# Shaping an antibody Fv against an Aeromonas DUF4054 protein

The surface covered by the binder was a largely helical face of a DUF4054 domain-containing protein from Aeromonas, where aromatic and aliphatic side chains lay among polar and basic ones.

Target sequence: MDITPDIVGHFRASFFGQFGKEDTYPTEKVIFALQEASYETGGSRWGEYGSQTLKQRGMFYLAAHLLTQPTRADLKTTSFGQQYQKLRRRVGMGAIAC

Starting Fv: VH: EVQLVESGGGLVQPGGSLRLSCAASGFPFKYYEMNWVRQAPGKGLEWVGEIKPKSDSYTTHYAESVKGRFTISRDDSKNSLYLQMNSLKTEDTAVYYCAREHYGMPSEGDSPEYFGPWGQGTTVTVSS VL: DIVMTQTPLSLSVTPGQPASISCKSSQSLVNKDGFTLLNWVLQKPGQSPQRLIYEGSNRDSGVPDRFSGSGSGTDFTLKISRVEAEDVGVYYCMQSLGGTTFGQGTKLEIK

Backbone model:
């Protein structure tokens, strides 16, 4: 999906203490992380992007992990990556269909 | 520092109108869902309504008790939230608070506030 | 509107004793993604409300583990395993599935 300025703004607002400031996390790097996360959460079981959706949560946690740890292989190393893993297990288990 | 300051309250007769304002500072206002909540004297909190950010087309929702009489709007360029109150009733007498709702993710350890801080409130009294 | 009903409306507890507050919603609070959009909020005297529990059972950051939330669908419970003097205030359940609505509040006092 396209990463719009509004999506970047919502991401920064969601983690305002960590990623709120552009001089610490330039918009270009945030867009790249969100773009990578959008591809990884592109499966139909994630659903469509929207406010407080499973897709938004997965995308935002993965992007936050990538900004602090630039490889997905290390998901366990951040609280963001651990939260993403919890959501991914729900998607893989089909629990959302309940 | 996050601040929300309500204004525009006062004494009004039944059937009258008032417009409340909420000035926001210290956070990126335009990305937050904003709410009006009221507290009648000696009573609990009552949600009045919400307005979504631009990404959700500024969609509004209202409590049944105020639907059709109250209108919520926002001006993101002024970091301001508004409540237009028409056809006021004595039951609308309350302290009115604006409150932000965090538009984002729960997280452990460094969670932002999800419903607050609140302003000090502005008092609306509807009395003949 | 989703109606939120709390019981009891007032609770007086000896320090160190447990407390329990019930909340019922007029409809399921589970959204299309399987999240339960039920929060527990504490308004201490003279302060803004603060969230204690989100999504039914998750404690917010800095909330002591003596607070626990449970329940599903339409029936929810907040438990305090050992009440302390700092726990005084009004507790609200609050849904965010459709708008935002509060229960009536439960005033917790120390005997």
């Amino acid at each position: 999906m396209d990463i719009t300025p509004d999506i970047v703004g919502h991401f920064r607002a969601s983690f305002f203490g960590q990623f709120g400031k552009e001089d610490t996390y330039p918009t270009e790097k945030v867009i790249f992380a969100l773009q990578e996360a959008s591809y990884e959460t592109g499966g139909s079981r994630w659903g469509e992007y929207g406010s407080q959706t499973l897709k938004q949560r997965g995308m935002f946690y993965l992007a936050a992990h990538l900004l602090t740890q630039p490889t997905r292989a290390d998901l366990k190393t951040t609280s963001f990556g651990q939260q993403y893993q919890k959501l991914r297990r729900r998607v893989g288990m089909g629990a959302i269909a309940c | 520092e996050v601040q929300l300051v309500e204004s525009g309250g006062g004494l009004v007769q039944p059937g009258g109108s008032l417009r409340l304002s909420c000035a926001a500072s210290g956070f990126p206002f335009k990305y937050y869902e904003m709410n009006w909540v009221r507290q009648a004297p000696g009573k609990g909190l009552e949600w009045v309504g919400e307005i979504k950010p631009k990404s959700d087309s500024y969609t509004t929702h209202y409590a049944e008790s105020v639907k059709g009489r109250f209108t919520i709007s926002r001006d993101d360029s002024k970091n301001s939230l508004y409540l237009q109150m028409n056809s006021l009733k004595t039951e609308d007498t309350a302290v009115y608070y604006c409150a932000r709702e965090h538009y984002g993710m729960p997280s452990e350890g460094d969670s932002p506030e999800y419903f607050g801080p609140w302003g000090q409130g502005t008092t609306v009294t509807v009395s003949s | 509107d989703i109606v939120m009903t709390q019981t009891p409306l007032s609770l007086s507890v000896t320090p160190g004793q447990p407390a329990s507050i019930s909340c019922k919603s007029s409809q399921s609070l589970v959204n299309k993604d399987g999240f339960t959009l039920l929060n527990w909020v504490l308004q201490k005297p003279g302060q803004s409300p603060q969230r204690l529990i989100y999504e039914g059972s998750n404690r917010d950051s800095g909330v002591p583990d003596r607070f626990s939330g449970s329940g599903s669908g339409t029936d929810f419970t907040l438990k305090i395993s050992r009440v302390e003097a700092e726990d005084v205030g009004v507790y609200y359940c609050m849904q965010s599935l459709g708008g935002t609505t509060f229960g009536q509040g439960t005033k917790l006092e120390i005997k």

All structures and binding outcomes here came from computation, and none from experiment. Binder residues carry H: or L: for the heavy or light chain, and target residues have no prefix. Numbering runs sequentially along each chain, following no antibody scheme. Each mutant was made from the best design so far, the incumbent, and compared with it.

## 1. H:H102W/L:D33H

The first mutant changed a CDR-H3 histidine and a CDR-L1 aspartate, whose contacts were unknown because the starting Fv could not be placed reliably. Predicted binding was reduced, and the start remained the incumbent. The mutant's placement was also uncertain, leaving no structural explanation.

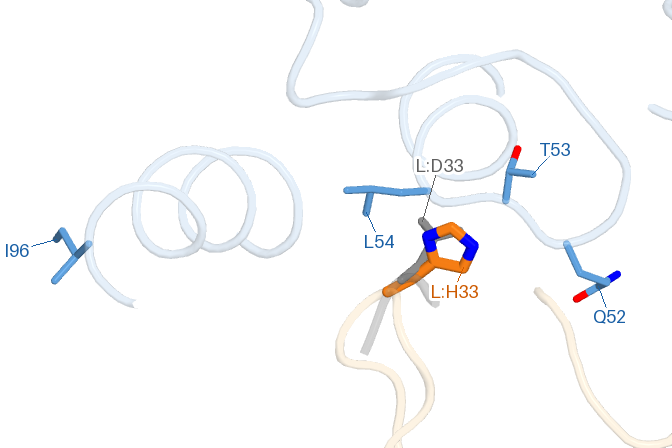
L:D33H is shown near Q52, T53 and L54, with the old side chain gray, the new one orange and target residues blue. The close-ups each come from a single predicted structure, whose polar contacts are dashed; the text goes by what most predictions agree on, which may be fewer bonds.

## 2. H:P53D

Aspartate replaced a CDR-H2 proline with no assignable contacts. The modelled interaction got stronger, and this mutant became the incumbent. The Fv now had a credible pose, with H:D53 lying against H10 and hydrogen bonding to it. A carboxylate can accept a bond from histidine, which proline's side chain cannot, although freeing the loop backbone may also have helped.

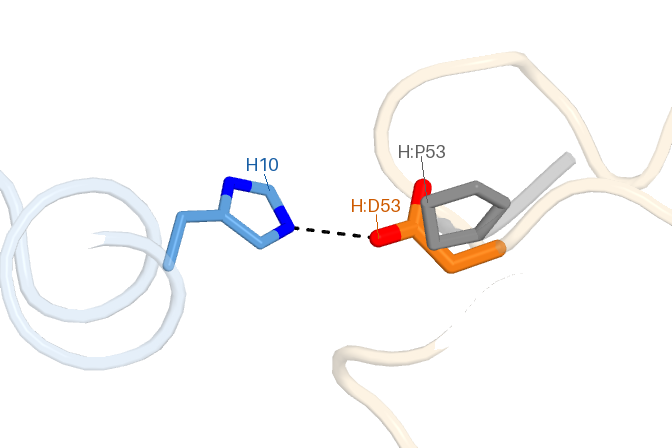
H:P53D is shown with target H10.

## 3. H:D53T/H:D110F

Two aspartates were replaced: H:D53, the partner of H10, and H:D110 in CDR-H3, which hydrogen bonded to the backbone of F16 and G17. The predicted effect was negative, so neither replacement was kept. No dependable pose remained. Phenylalanine cannot accept bonds from backbone amides, and threonine may have served H10 less well, but their effects were not separated.

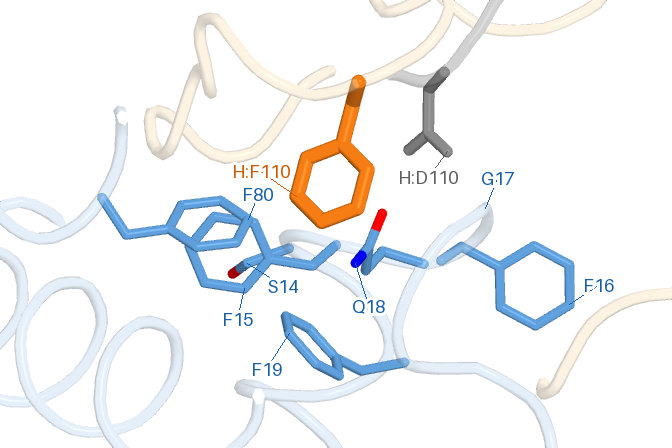
H:D110F is laid onto the earlier design's pose, near F15, F16 and G17.

## 4. H:F27K/L:F35E

Charges replaced H:F27 in CDR-H1, which rested on F16, and L:F35 in CDR-L1, which lay among L54, R57, L87 and R90. Predicted binding fell sharply, and the mutant was dropped. It could no longer be positioned with confidence. Lost aromatic packing was a plausible cause: despite the nearby arginines, glutamate would cover the leucines poorly.

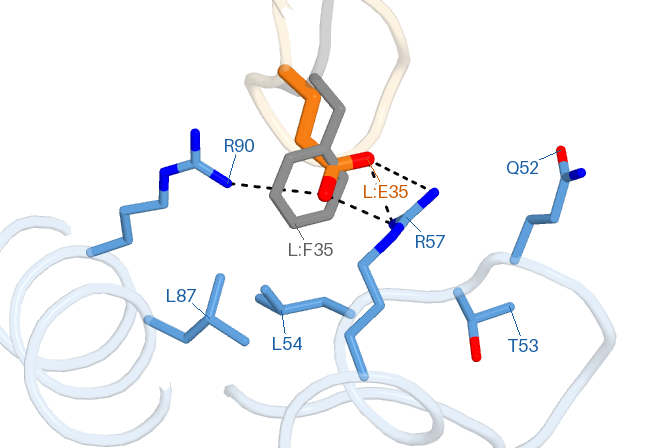
L:F35E is shown with L54, R57, L87 and R90.

## 5. H:P106W

Tryptophan replaced a CDR-H3 proline that grazed F15, R57 and Y61. Predicted binding was essentially unchanged, and the incumbent stayed. The indole only brushed F15, Y61, F80 and Q83, suggesting that its extra bulk found no snug pocket.

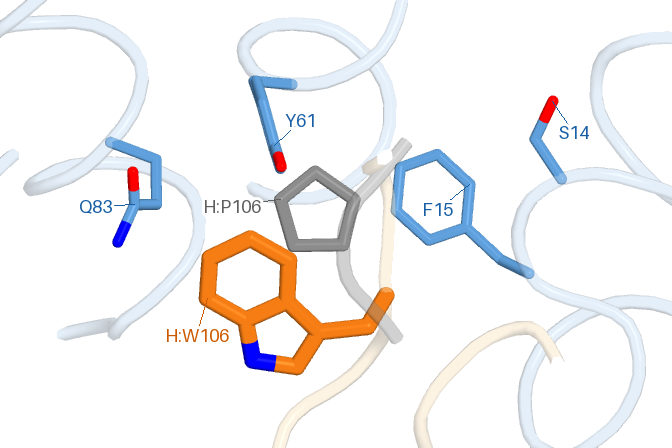
H:P106W is shown near F15, Y61 and Q83, with the old binder laid onto the new pose.

## 6. H:G26W

This CDR-H1 glycine had only glancing contact with F16. With tryptophan there, the modelled interaction held about level, and the replacement was not kept. Contact with F16 stayed marginal, probably because the position lay at the rim of the interface.

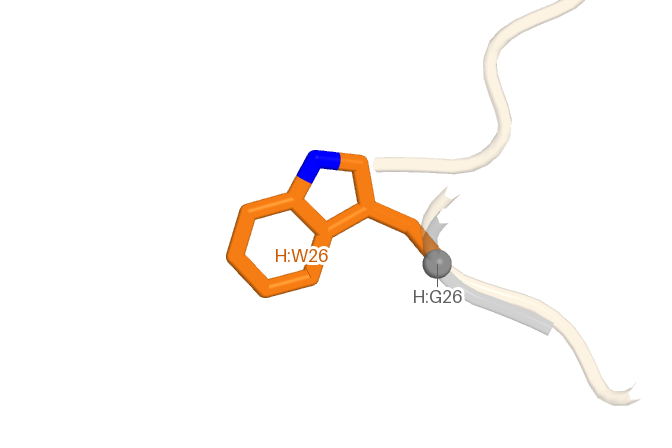
H:G26W is shown with no target residue close enough to be drawn.

## 7. H:E33W/H:E108P

Two glutamates were replaced: H:E33 in CDR-H1, which skimmed S51, and H:E108 in CDR-H3, which leaned on F80. Predicted binding improved, and both replacements were carried forward. H:W33 settled against Q52, and H:P108 against F80 and Q83. Elsewhere, H:P28 met A13 and the H:G104 backbone hydrogen bonded to R57. Rings may have packed better than flexible acids, though this mutant could not divide the credit.

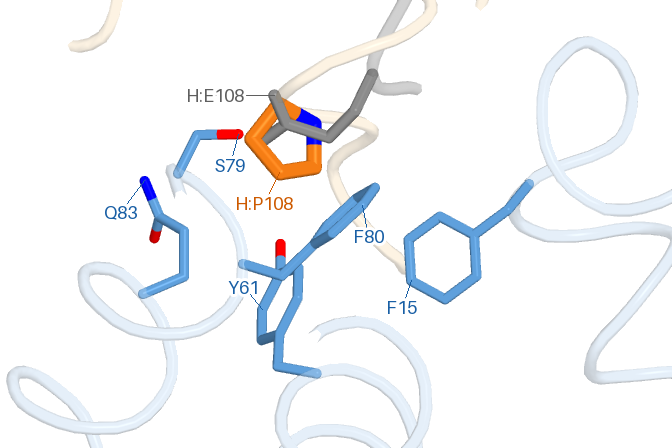
H:E108P is shown with S79, F80 and Q83.

## 8. H:Y103R/L:F35Y

H:Y103 in CDR-H3 hydrogen bonded to H10 and S51 and lay against H10 and Q56, while L:F35 occupied its leucine and arginine patch. Replacing them weakened the modelled interaction, and the incumbent stood. H:R103 retained only the S51 bond, and L:Y35 touched R57 and L87 but lost L54 and R90. H:Y31 gained contact with D6 as H:P28 left A13. Both replaced sites lost partners, so either could have been responsible.

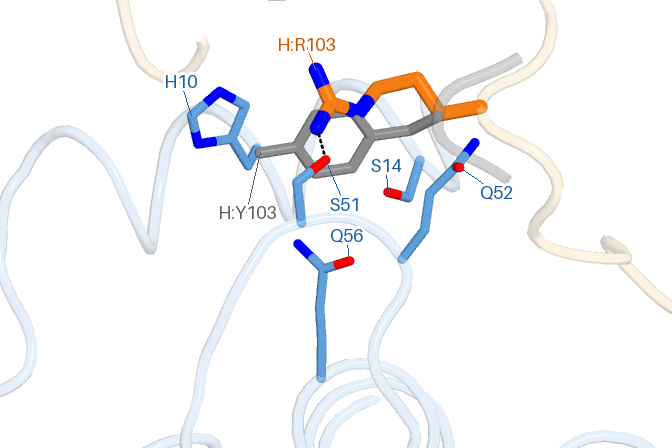
H:Y103R is shown with H10, S51 and Q56.

## 9. H:Y32F/H:G109E

H:Y32 in CDR-H1 sat against A13 and hydrogen bonded to its backbone, while H:G109 in CDR-H3 scarcely reached S79. The predicted effect of replacing them was positive, giving a new incumbent. H:F32 still covered A13 without the hydroxyl, and H:E109 contacted Q18 and F80 and hydrogen bonded to S79. That added reach may have outweighed the losses, which included the bond from H:Y103 to H10 and contact between H:P106 and R57. Neither replacement was tested alone.

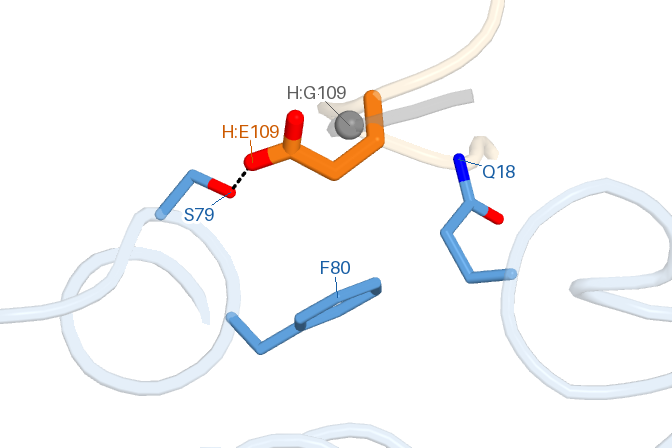
H:G109E is shown with Q18, S79 and F80.

## 10. H:Y103K/H:P106A

By now H:Y103 lay against H10, S51 and Q56, hydrogen bonding to the latter two, and the H:P106 backbone bonded to Y61. With lysine and alanine in their places, predicted binding improved greatly, and the mutant became the incumbent.

H:K103 hydrogen bonded to H10 and lay along A13 and S14. H:A106 kept the Y61 bond and added contact with Q83. H:D110 gained packing and a backbone bond at F16, while H:M105 left Q56, H:P108 left Q83 and H:E109 lost its S79 bond. The slender lysine seemed to suit the helix bearing H10, and alanine may have let the loop settle.

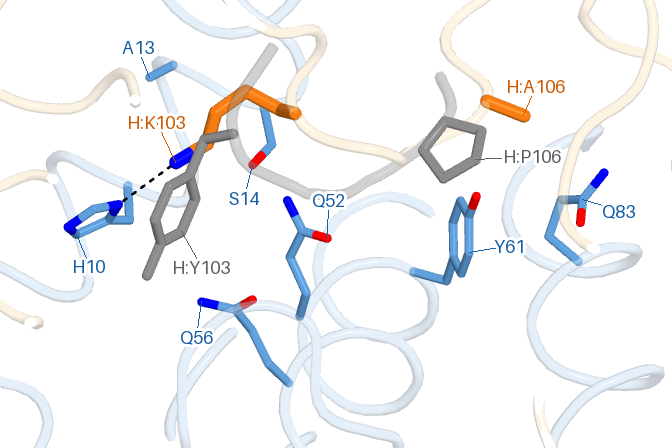
H:Y103K/H:P106A is shown with H10, A13, S14, Y61 and Q83.

## 11. H:P108E

Glutamate returned in place of the proline resting on F80. The modelled interaction became much weaker, so proline stayed. H:E108 found no lasting contact, and H:D110 lost its packing against F16. This single replacement showed that proline mattered in the incumbent, probably both as a nonpolar partner for F80 and as a brace for the loop.

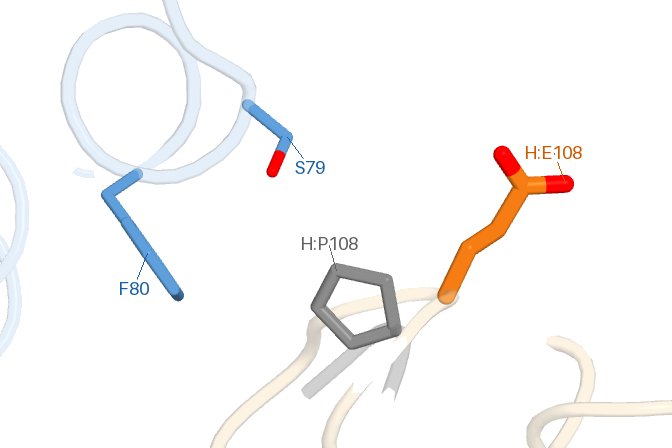
H:P108E is shown with S79 and F80.

## 12. H:A106P/H:S107P

Prolines replaced H:A106, which bonded through its backbone to Y61 and touched Q83, and H:S107, which lay on F15. The predicted effect was strongly negative, and both were discarded. The Y61 bond survived, but the Q83 and F15 contacts did not. H:K103 lost H10 and A13, and H:E109 lost Q18, although H:E113 reached F16. Three consecutive prolines may have forced the loop into an ill-fitting shape.

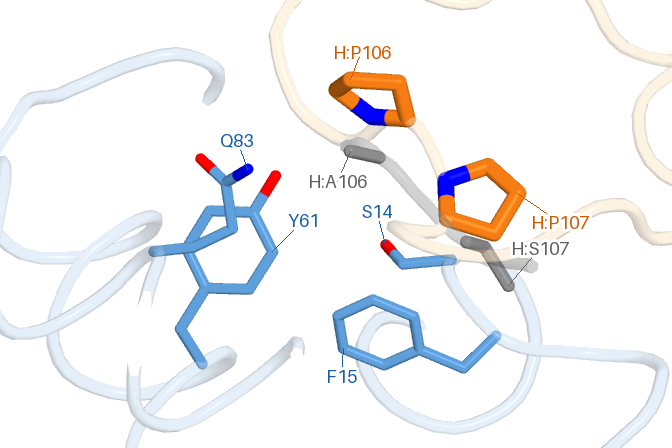
H:A106P/H:S107P is shown with S14, F15, Y61 and Q83.

## 13. H:S55L

Leucine replaced a CDR-H2 serine that hydrogen bonded to H10. The predicted effect was roughly neutral, and serine was retained. H:L55 packed against H10, Y49 and S51, H:Y31 gained packing and a hydrogen bond with D6, and the H:K103 backbone bonded to Q52. However, H10 lost its bonds to both the serine and H:D53, so gains and losses apparently cancelled.

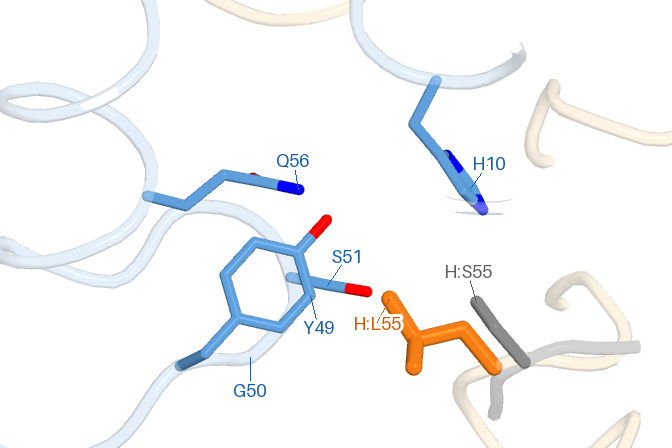
H:S55L is shown with H10, Y49 and S51.

## 14. H:A106P/H:S111T

This mutant changed H:A106, the partner of Y61 and Q83, together with H:S111, a CDR-H3 residue without persistent target contact. Predicted binding was reduced, and the incumbent remained. H:P106 kept the Y61 bond but lost Q83, while H:T111 stayed unengaged.

The contacts of H:M105 with Q56, H:P108 with Q83 and H:E109 with S79 returned. Meanwhile H:W33 left S51, H:K103 left A13 and H:D110 lost its bond to the F16 backbone. The pattern suggested that proline pushed the loop back toward its earlier arrangement.

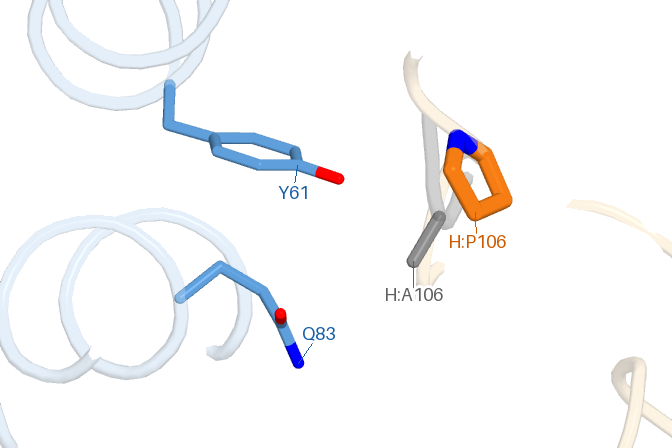
H:A106P is shown with Y61 and Q83.

## 15. H:S111T/L:L37Q

Neither H:S111 nor L:L37 in CDR-L1 consistently touched the target. Their replacement left predicted binding about the same and was not adopted. The new side chains also stayed out of regular contact. This apparent tolerance of H:S111T made H:A106P the likelier cause of the loss in mutant 14.

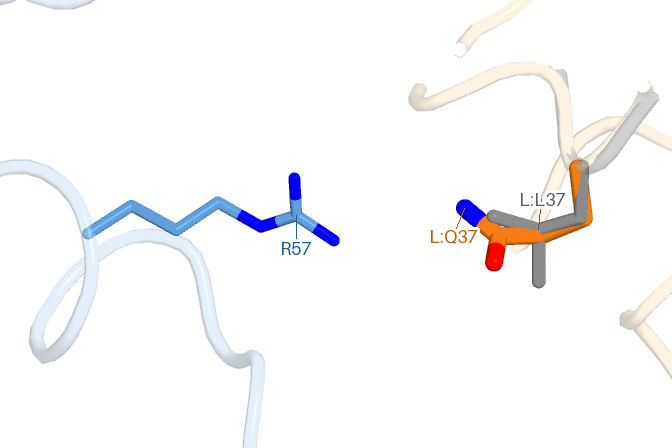
L:L37Q is shown with target R57.

## 16. H:K103R

Arginine replaced the lysine that bonded to H10 and lay along A13 and S14. Predicted binding dropped steeply, and lysine was kept. As in mutant 8, H:R103 bonded only to S51. H:P28 lost A13 and H:W33 lost S51, which new contacts from H:F27 to F16 and H:Y31 to D6 did not offset. Positive charge was evidently insufficient, and the broad guanidinium group probably fitted poorly beside H10.

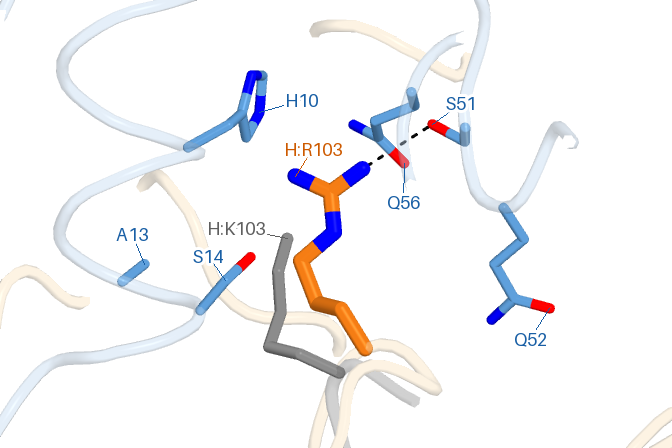
H:K103R is shown with H10, A13, S14 and S51.

## 17. H:E109Q/H:D110L

Neutral residues replaced H:E109, which lay on G17 and Q18, and H:D110, which contacted F15 and F16 and bonded to the backbone of F16 and G17. The modelled interaction weakened greatly, and the mutant was set aside. The pose shifted: H:Q109 merely brushed Q83, H:L110 lay among F15, Y61 and F80, and H:K103 lost H10, A13 and S14. Greasy contacts apparently could not replace the backbone bonds, although H:E109Q may have shared the blame.

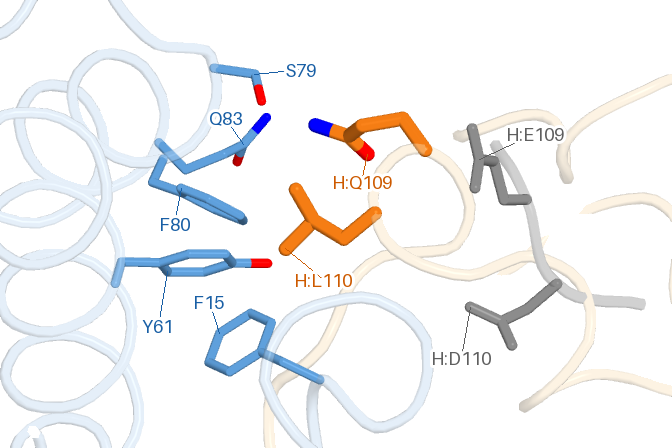
H:E109Q/H:D110L is shown near F15, Y61, F80 and Q83, with the old binder laid onto the new pose.

## The final design

Mutant 10 was the overall best, with a confidently modelled interface and predicted binding far better than the start. It carried H:Y32F/H:E33W/H:P53D/H:Y103K/H:P106A/H:E108P/H:G109E and an unchanged light chain.

Final Fv: VH: EVQLVESGGGLVQPGGSLRLSCAASGFPFKYFWMNWVRQAPGKGLEWVGEIKDKSDSYTTHYAESVKGRFTISRDDSKNSLYLQMNSLKTEDTAVYYCAREHKGMASPEDSPEYFGPWGQGTTVTVSS VL: DIVMTQTPLSLSVTPGQPASISCKSSQSLVNKDGFTLLNWVLQKPGQSPQRLIYEGSNRDSGVPDRFSGSGSGTDFTLKISRVEAEDVGVYYCMQSLGGTTFGQGTKLEIK

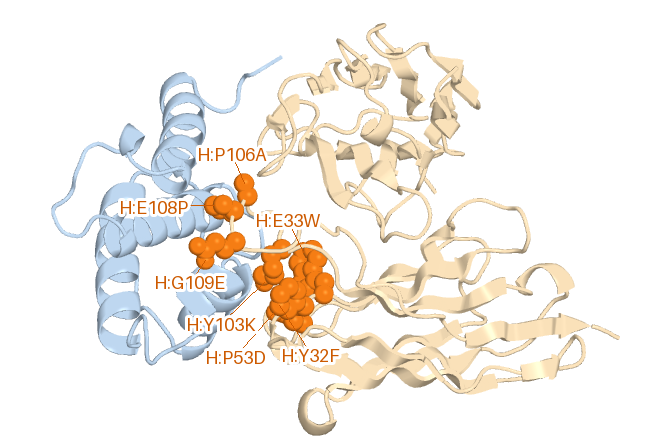
The whole final complex is shown with the target pale blue, the binder pale orange and the side chains that differ from the start as orange spheres.

## What this target wants from a binder

The predictions favored hydrogen-bonding partners around H10, notably aspartate at H:53 and lysine at H:103, while H:55 accepted serine or leucine. Nearby, H:P28, H:Y31 and H:F32 covered the helix from G9 to F16, and H:W33 lay against S51 and Q52, though their individual contributions were not isolated.

CDR-H3 carried much of the modelled interface. H:M105, never varied, sat among S14, F15, R57, F60 and Y61. The favored loop had a small alanine at H:106, serine at H:107 against F15, and a rigid proline at H:108 against F80. Acids followed at H:109 and H:110, with the aspartate holding the backbone of F16 and G17. In the light chain, L:F35 supplied an aromatic ring for L54, R57, L87 and R90, and the untested L:E55 formed a salt bridge with R57.

The clearest things to avoid were arginine at H:103 and glutamate at H:108. Paired replacements also argued against proline at H:106, alone or with another at H:107, hydrophobic residues at H:110, and charges in place of H:F27 and L:F35. Extra bulk at H:26 or H:106 brought no predicted gain.